The target is the two-component chemotaxis response regulator CheY from Desulfonatronum, possibly a single domain of it.

Target sequence: MRSLVVDDELVSRSKLQKIMESFGHCDVVDNGDKAVLAVIRALNLDQPYDLILMDIMMPVMDGHEALQRIRKVEKERGVAPGDEARVLVISSLEDQKNVCRAFFRGLASGYLTKPVNRESILKAMQEISF

Starting binder sequence: NIKEEEREFRRVKAFYRYAKHLKKQDADLLKDFLKSIIEFLAESPHKAFRKLAKKLKKAPDPDEILKLLKKFLKKIEKKRKKRKRKKKKR

Predicted complex (target, then binder):
């Protein structure tokens, strides 16, 4: 499994990376622009990500914009409906409206509520049939 | 396309799980979220989803909507298991 972690906070990003490396290859980026570029590069190499963990509340490019651009890139590069990267949105309890938007606007597959740990990630992955 | 149908089914399952979460957290947001689910189903290219949307629009409260969603998802999952068994026998 190939995963991408998108999180602007160093401690959180490193924790997620360590957990996701136990499931396979994991790239990490710290903003939405870099997330889009990482997806483009992965598709160009014919090594698409299977799973993206996205912190929806990033300051430079918010996670909603990043996710919409990622979906546009997938469509433009010929990724068939149903083969898109699955997305787990990471949020706090205060961000429930943002999670709702990600489901309908960004094709999010599931969610994680902070604080995030290996058990919660594994449960969320199982719920989306990983 | 079967892969697209499977993705859409997974989306409705995810909607249901998040709606159950919202029921525990924010009843007003739950109502808004359920309304959005009904709109998504009503605009679906899949006849079964549009039929479900019509049924959900008539439900008297959020709890009944959740019960109907759960029932629908169980029915579809049962059909998917039958298709997998027939495919293996071919």
């Amino acid at each position: 499994m190939r995963s991408l972690v998108v999180d602007d906070e160093l401690v959180s990003r490193s924790k997620l990376q360590k957990i996701m490396e136990s499931f396979g290859h994991c790239d990490v980026v710290d903003n939405g622009d870099k997330a889009v570029l990482a997806v483009i590069r992965a598709l160009n190499l014919d090594q698409p990500y299977d799973l993206i963990l996205m912190d929806i509340m990033m300051p430079v490019m918010d996670g909603h914009e990043a996710l919409q651009r990622i979906r546009k890139v997938e469509k433009e590069r010929g990724v068939a409906p149903g083969d898109e990267a699955r997305v787990l949105v990471i949020s706090s309890l205060e961000d429930q409206k943002n999670v709702c938007r990600a489901f309908f606007r960004g094709l999010a597959s599931g969610y994680l509520t902070k604080p995030v740990n290996r058990e919660s990630i594994l449960k969320a992955m199982q719920e989306i049939s990983f | 396309n079967i892969k697209e149908e499977e993705r859409e089914f997974r989306r409705v399952k995810a909607f249901y799980r998040y709606a159950k979460h919202l029921k525990k957290q924010d009843a007003d947001l739950l109502k808004d979220f359920l309304k959005s689910i009904i709109e998504f189903l009503a605009e679906s290219p899949h006849k079964a989803f549009r039929k479900l949307a019509k049924k959900l629009k008539k439900a008297p409260d959020p709890d009944e909507i959740l019960k109907l969603l759960k029932k629908f998802l169980k029915k579809i999952e049962k059909k998917r298991k039958k298709r997998k068994r027939k495919k293996k026998k071919r």

Every structure and binding effect described here is predicted by computation, not measured.

Q: With the starting binder as the reference, what happens with lysine in place of its Arg7 and methionine in place of its Leu29?

A: The variant ranks far lower. In the reference, Arg7 on the binder's first helix forms a salt bridge with target Glu84, while Leu29 on the second helix lies against target Gln96, Lys97 and Cys100. The variant cannot be placed reliably, so its contacts are unknown.

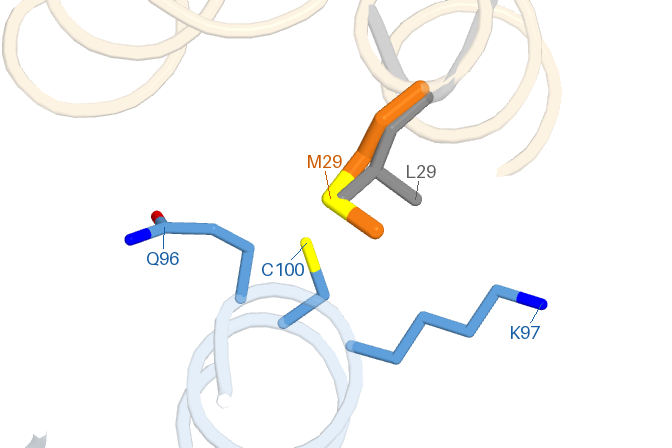
Methionine in place of Leu29, overlaid on the reference pose near Gln96, Lys97 and Cys100, with the old side chain gray, the new one orange and target residues blue. Each close-up shows one of several predicted models, with close polar atoms joined by dashes; some don't hold up in repeat predictions, and the text doesn't count them.

Q: What about methionine in place of Ala14 and lysine in place of Ser36?

A: Computed binding hardly moves. The longer Met14 keeps alanine's contact with target Phe103 and reaches Gly110 and Glu127, while Lys36 meets target Phe104 as serine did. Binder His21 loses target Tyr111, perhaps offsetting any gain. Neither replacement is kept.

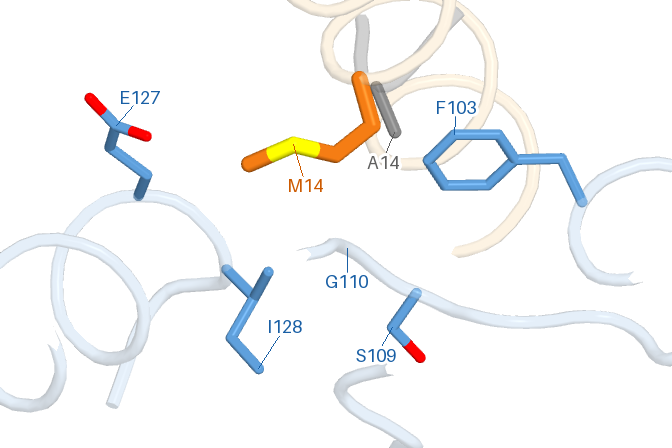
Methionine in place of Ala14, with target Phe103, Ser109, Gly110, Glu127 and Ile128.

Q: How does the binder fare with glycine in place of Ser36 and glutamate in place of Phe40?

A: It ranks higher and becomes the reference. Both second-helix positions faced target Phe104. Gly36 now only grazes that ring, but Glu40 keeps the contact and adds a hydrogen bond to the backbone of target Arg105, which a phenylalanine side chain cannot make. That bond may help, though the replacements are not tested separately.

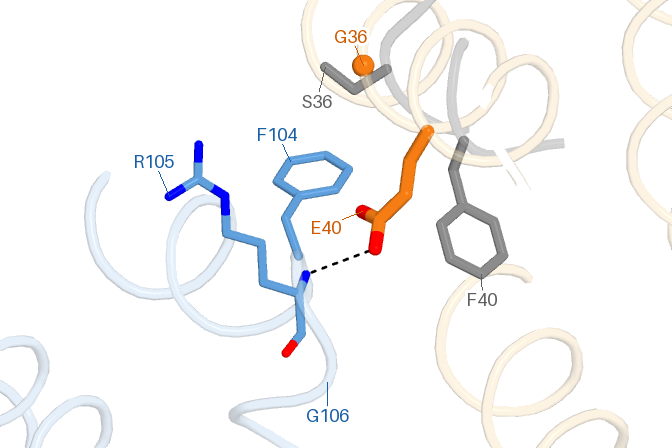
Glutamate in place of Phe40 and glycine in place of Ser36, with target Phe104, Arg105 and Gly106.

Q: What follows from lysine in place of Arg7 and aspartate in place of Ala14?

A: Computed binding goes down. Lys7 preserves the salt bridge to target Glu84, and Asp14 touches target Ser109 as well as Phe103, so the contacts show no obvious loss. A carboxylate may be poorly suited to lying beside Phe103, or lysine may be an imperfect substitute for arginine.

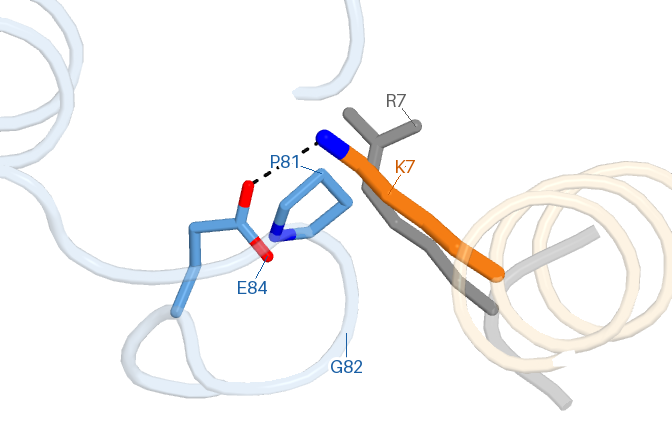
Lysine in place of Arg7, with target Pro81, Gly82 and Glu84.

Q: And with phenylalanine in place of Ala14 and isoleucine in place of Gln25?

A: This variant ranks much lower, and its position on the target is uncertain. Ala14 sat against target Phe103, and Gln25 only brushed target Leu93. A rigid ring might not fit where flexible methionine did, but Ile25 could also be responsible.

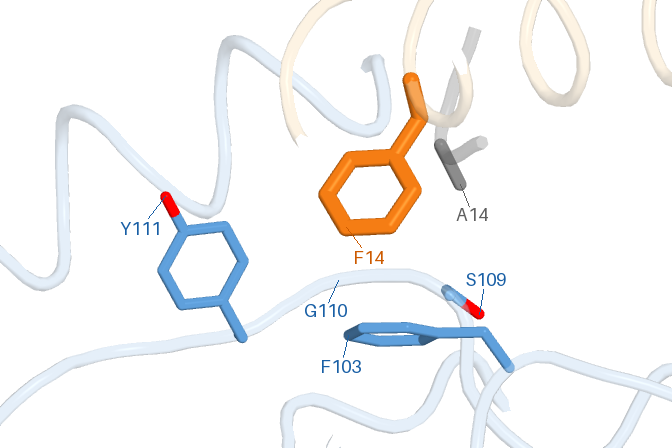
Phenylalanine in place of Ala14, with target Phe103, Ser109, Gly110 and Tyr111.

Q: What comes of alanine in place of Leu22 and proline in place of Glu40?

A: Computed binding drops sharply, and no dependable complex emerges. Alanine shortens a first-helix side chain that reached target Cys100. Proline cannot supply glutamate's hydrogen bond to target Arg105 and tends to disrupt helices. Either could explain the drop.

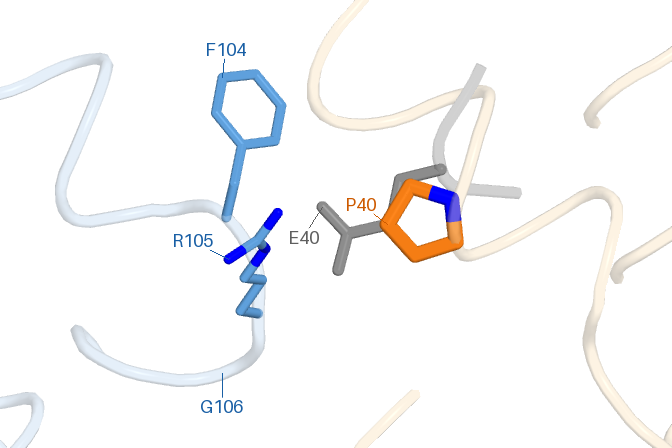
Proline in place of Glu40, overlaid on the reference pose near target Phe104, Arg105 and Gly106.

Q: How do phenylalanine in place of Arg17 and lysine in place of Pro60 compare with the reference?

A: Computed binding goes up, and both are carried forward. Phe17, on the first helix, gives up arginine's hydrogen bond to the backbone of target Glu127 but still rests against that residue. Binder Lys13 gains a hydrogen bond to target Ser129, and binder Arg11 one to the Phe103 backbone, while some nonpolar contacts lapse. The helix may be settling differently. Position 60 lies in a loop with no lasting target contact, so any effect there is probably indirect.

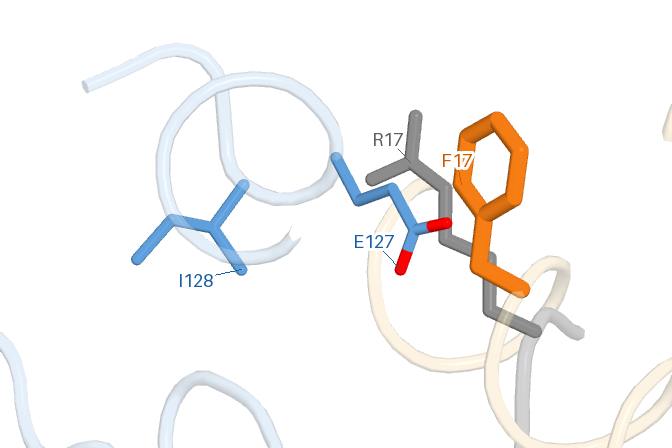
Phenylalanine in place of Arg17, with target Glu127 and Ile128.

Q: What is the effect of glycine in place of Ala14 and phenylalanine in place of His21?

A: The variant ranks higher and takes over as the reference. His21, on the first helix, hydrogen-bonded to target Gln96 and touched Tyr111. Phe21 trades that bond for broader contact across Leu93, Gln96, Tyr111 and Thr113, a patch that plausibly suits a nonpolar ring. Gly14 only skims the target, as alanine did in the previous reference. The contacts point toward Phe21, but glycine may contribute too.

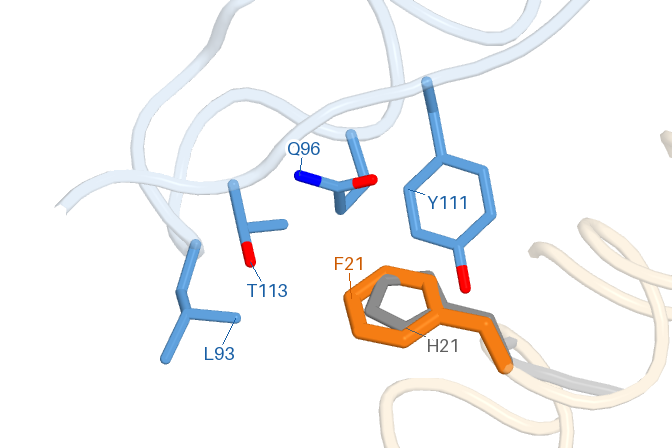
Phenylalanine in place of His21, with target Leu93, Gln96, Tyr111 and Thr113.

Q: What if the binder has alanine in place of Arg11 and phenylalanine in place of Tyr18?

A: It ranks far lower and has no trustworthy placement. In the reference, Arg11 hydrogen-bonds to the backbone of target Phe103 and Ala108, while Tyr18 does so to both the backbone and side chain of target Gln96. The replacements strip the bonding groups from both first-helix residues, a likely cause.

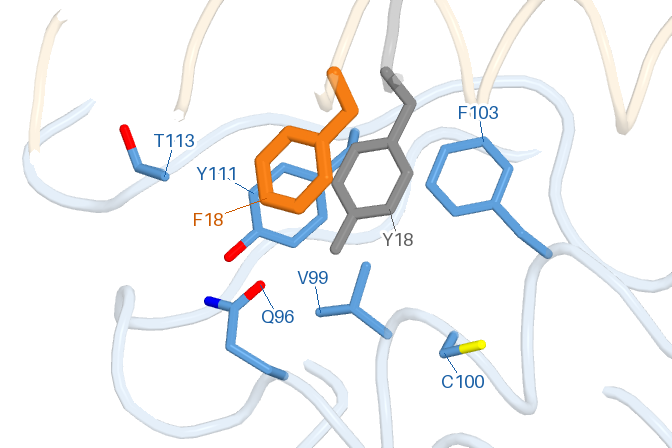
Phenylalanine in place of Tyr18, with target Gln96, Val99, Cys100, Phe103, Tyr111 and Thr113.

Q: What do tyrosine in place of Phe9 and arginine in place of Lys35 do?

A: The ranking is essentially unchanged, and the reference stays. Either ring at position 9 just grazes target Ser129, and neither residue at 35 keeps hold of the target. Conservative changes at such peripheral sites apparently matter little.

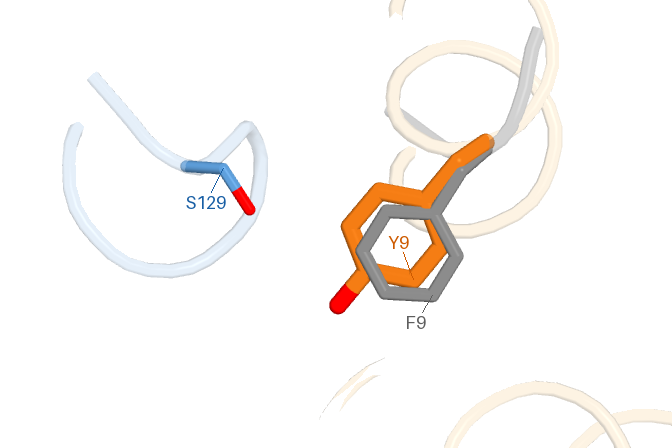
Tyrosine in place of Phe9, with target Ser129.

Q: What happens with alanine in place of Phe17 and methionine in place of Tyr18?

A: Computed binding goes down steeply. Ala17 no longer reaches target Glu127. Met18 still covers target Val99, Cys100, Phe103 and Tyr111 but loses the hydrogen bonds to Gln96, and binder Arg11 loses its bond to Phe103. New contacts elsewhere apparently do not compensate.

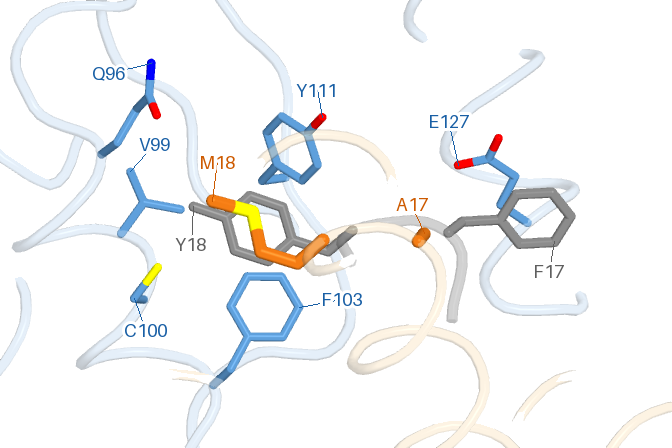
Methionine in place of Tyr18 and alanine in place of Phe17, with target Gln96, Val99, Cys100, Phe103, Tyr111 and Glu127.

Q: How about asparagine in place of Gly14 and tyrosine in place of Phe17?

A: The variant ranks far below the reference. Asn14 gains a hydrogen bond to the backbone of target Ser109, and Tyr17 retains the contact with target Glu127, so the contacts do not explain the fall. The new polar groups may pay more to shed water than they recover.

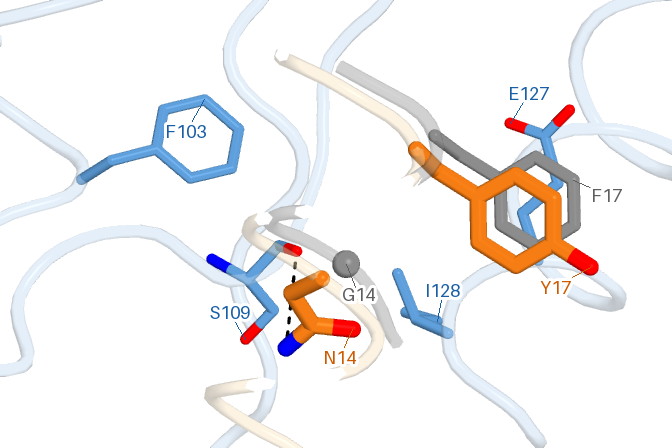
Asparagine in place of Gly14 and tyrosine in place of Phe17, with target Phe103, Ser109, Glu127 and Ile128.

Q: Where do aspartate in place of Arg11 and threonine in place of Glu40 leave the design?

A: It ranks much lower. Asp11 loses arginine's backbone hydrogen bonds and its contact with target Leu107, and binder Phe15 slips off target Phe104. A short, acidic side chain cannot donate to backbone carbonyls as arginine does. Position 40 only brushes Phe104 before and after, making Asp11 the likelier cause.

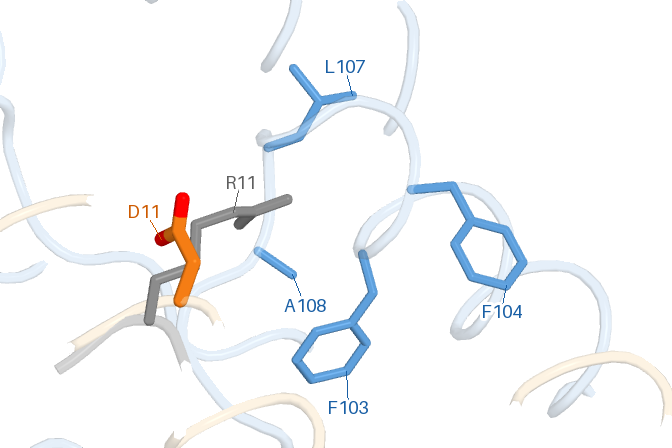
Aspartate in place of Arg11, with target Phe103, Phe104, Leu107 and Ala108.

Q: What results from threonine in place of Glu4 and phenylalanine in place of Tyr18?

A: Computed binding goes down. Thr4, near the start of the first helix, touches target Pro81 as glutamate did, although binder Arg7 loses that contact. Phe18 keeps tyrosine's nonpolar contacts but not its hydrogen bonds to target Gln96, suggesting that the hydroxyl matters.

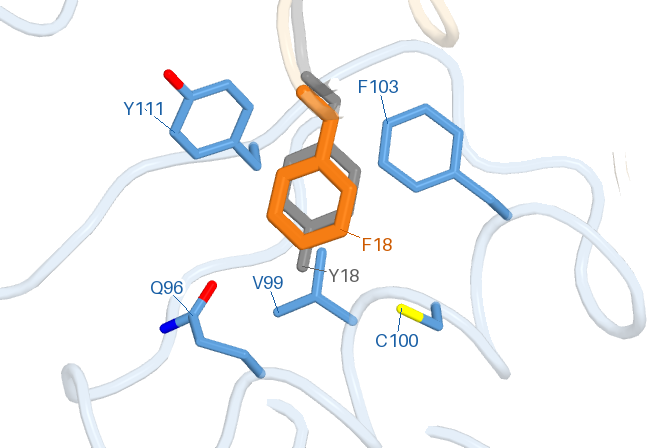
Phenylalanine in place of Tyr18, with target Gln96, Val99, Cys100, Phe103 and Tyr111.

Q: How does a variant with tyrosine in place of Phe17 and isoleucine in place of Leu22 rank?

A: It ranks lower. Tyr17 still lies against target Glu127, but Ile22 only skims target Gln96 and Cys100, whereas leucine rested on Gln96. Isoleucine's branching near the backbone may spoil that fit. Tyr17 could share the blame, since both variants carrying it fall.

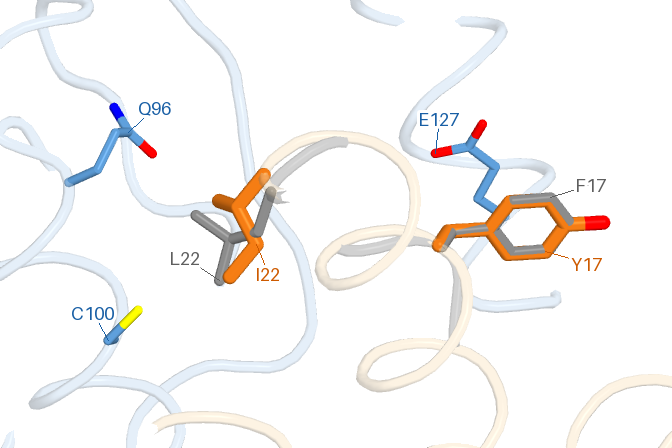
Tyrosine in place of Phe17 and isoleucine in place of Leu22, with target Gln96, Cys100 and Glu127.

Q: What about phenylalanine in place of both Tyr18 and His46?

A: Down goes computed binding. Phe18 again lacks the hydrogen bonds to target Gln96, and binder Arg11 loses its bond to Phe103, although binder Glu40 regains its own to Arg105. Position 46, in a loop, has no lasting target contact either way, so the missing hydroxyl is the more plausible explanation.

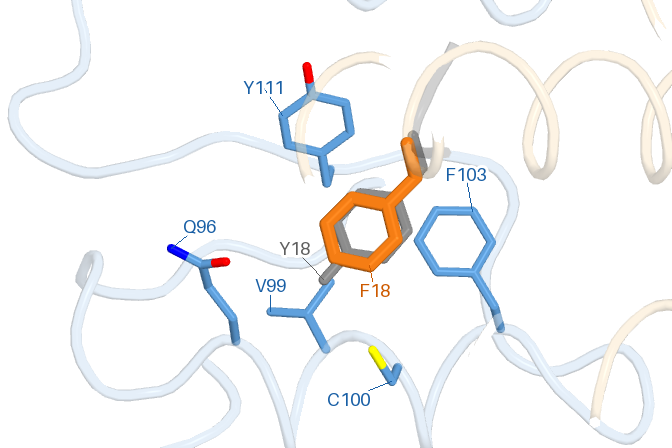
Phenylalanine in place of Tyr18, with target Gln96, Val99, Cys100, Phe103 and Tyr111.

Q: What is the result of isoleucine in place of Tyr18 and phenylalanine in place of Ile37?

A: The variant ranks far lower, with no reliable arrangement of the two proteins. Isoleucine offers neither tyrosine's ring nor its hydroxyl. On the second helix, Ile37 rested against target Phe104, where a larger ring might cause crowding.

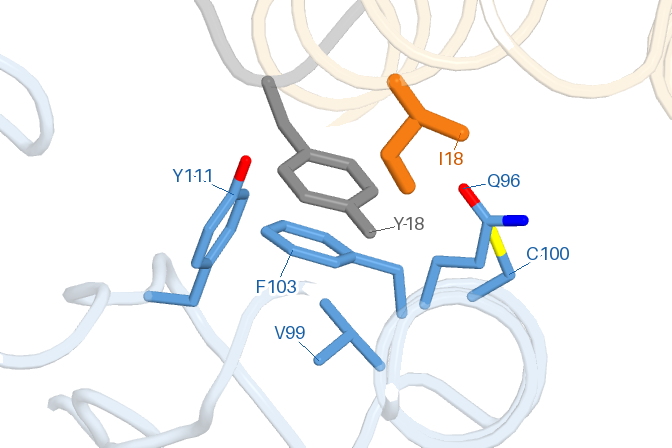
Isoleucine in place of Tyr18, with target Gln96, Val99, Cys100, Phe103 and Tyr111.

Q: What happens with glutamine in place of Arg7 and tyrosine in place of Leu22?

A: Computed binding falls a long way, and the placement is uncertain. Neutral glutamine cannot form arginine's salt bridge with target Glu84, and tyrosine may be too bulky for leucine's spot against target Gln96. Their effects cannot be separated.

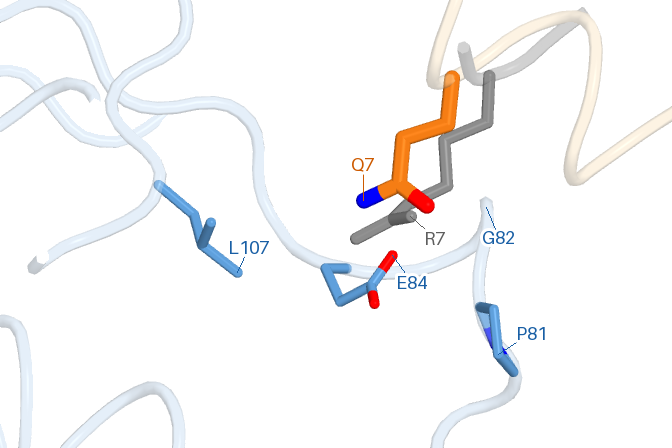
Glutamine in place of Arg7, overlaid on the reference pose near target Pro81, Gly82, Glu84 and Leu107.

The best design overall is the standing reference, which carries Gly14, Phe17, Phe21, Gly36, Glu40 and Lys60. It ranks far higher than the starting binder, and its interface is predicted with confidence.

Final binder sequence: NIKEEEREFRRVKGFYFYAKFLKKQDADLLKDFLKGIIEELAESPHKAFRKLAKKLKKAKDPDEILKLLKKFLKKIEKKRKKRKRKKKKR

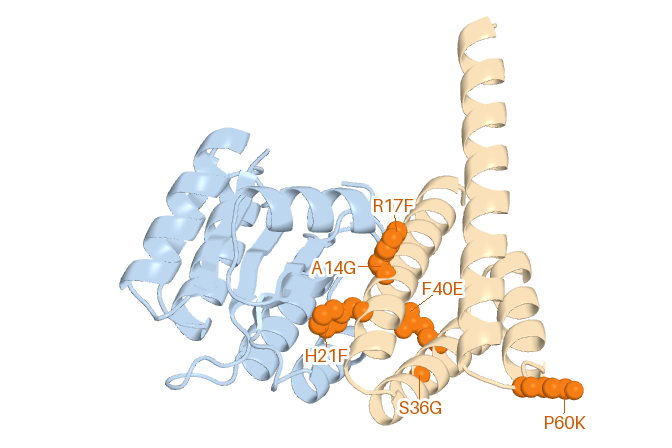
The whole final complex, with the target pale blue, the binder pale orange and side chains that differ from the start as orange spheres.

The predictions favor a binder that covers the target's nonpolar surface around Val99, Cys100, Phe103, Phe104 and Tyr111 and anchors itself with specific polar bonds. Binder Tyr18 has the strongest support: its ring covers much of that surface, its hydroxyl can bond to Gln96, and every variant replacing it ranks lower. Binder Phe15, Leu29, Phe33 and Ile37 extend the nonpolar face. Phenylalanine is favored at 21, toward target Leu93 and Tyr111, and at 17, against Glu127, with leucine at 22.

Along the first helix, the predictions also favor arginine at 11 for the target's backbone at Phe103 and Ala108, and arginine at 7 for Glu84. Binder Lys3 pairs with target Asp83, and Lys13 bonds to Ser129. Glycine at 14 and 36 and glutamate at 40 belong to the best design, though their individual worth is unresolved.

The predictions argue against removing the hydroxyl at 18 or adding one at 17, shortening Arg11, reshaping Leu22, putting proline at 40, or placing aspartate, asparagine or phenylalanine at 14. Because every replacement comes paired with another, these preferences remain inferences, firmest where several variants agree.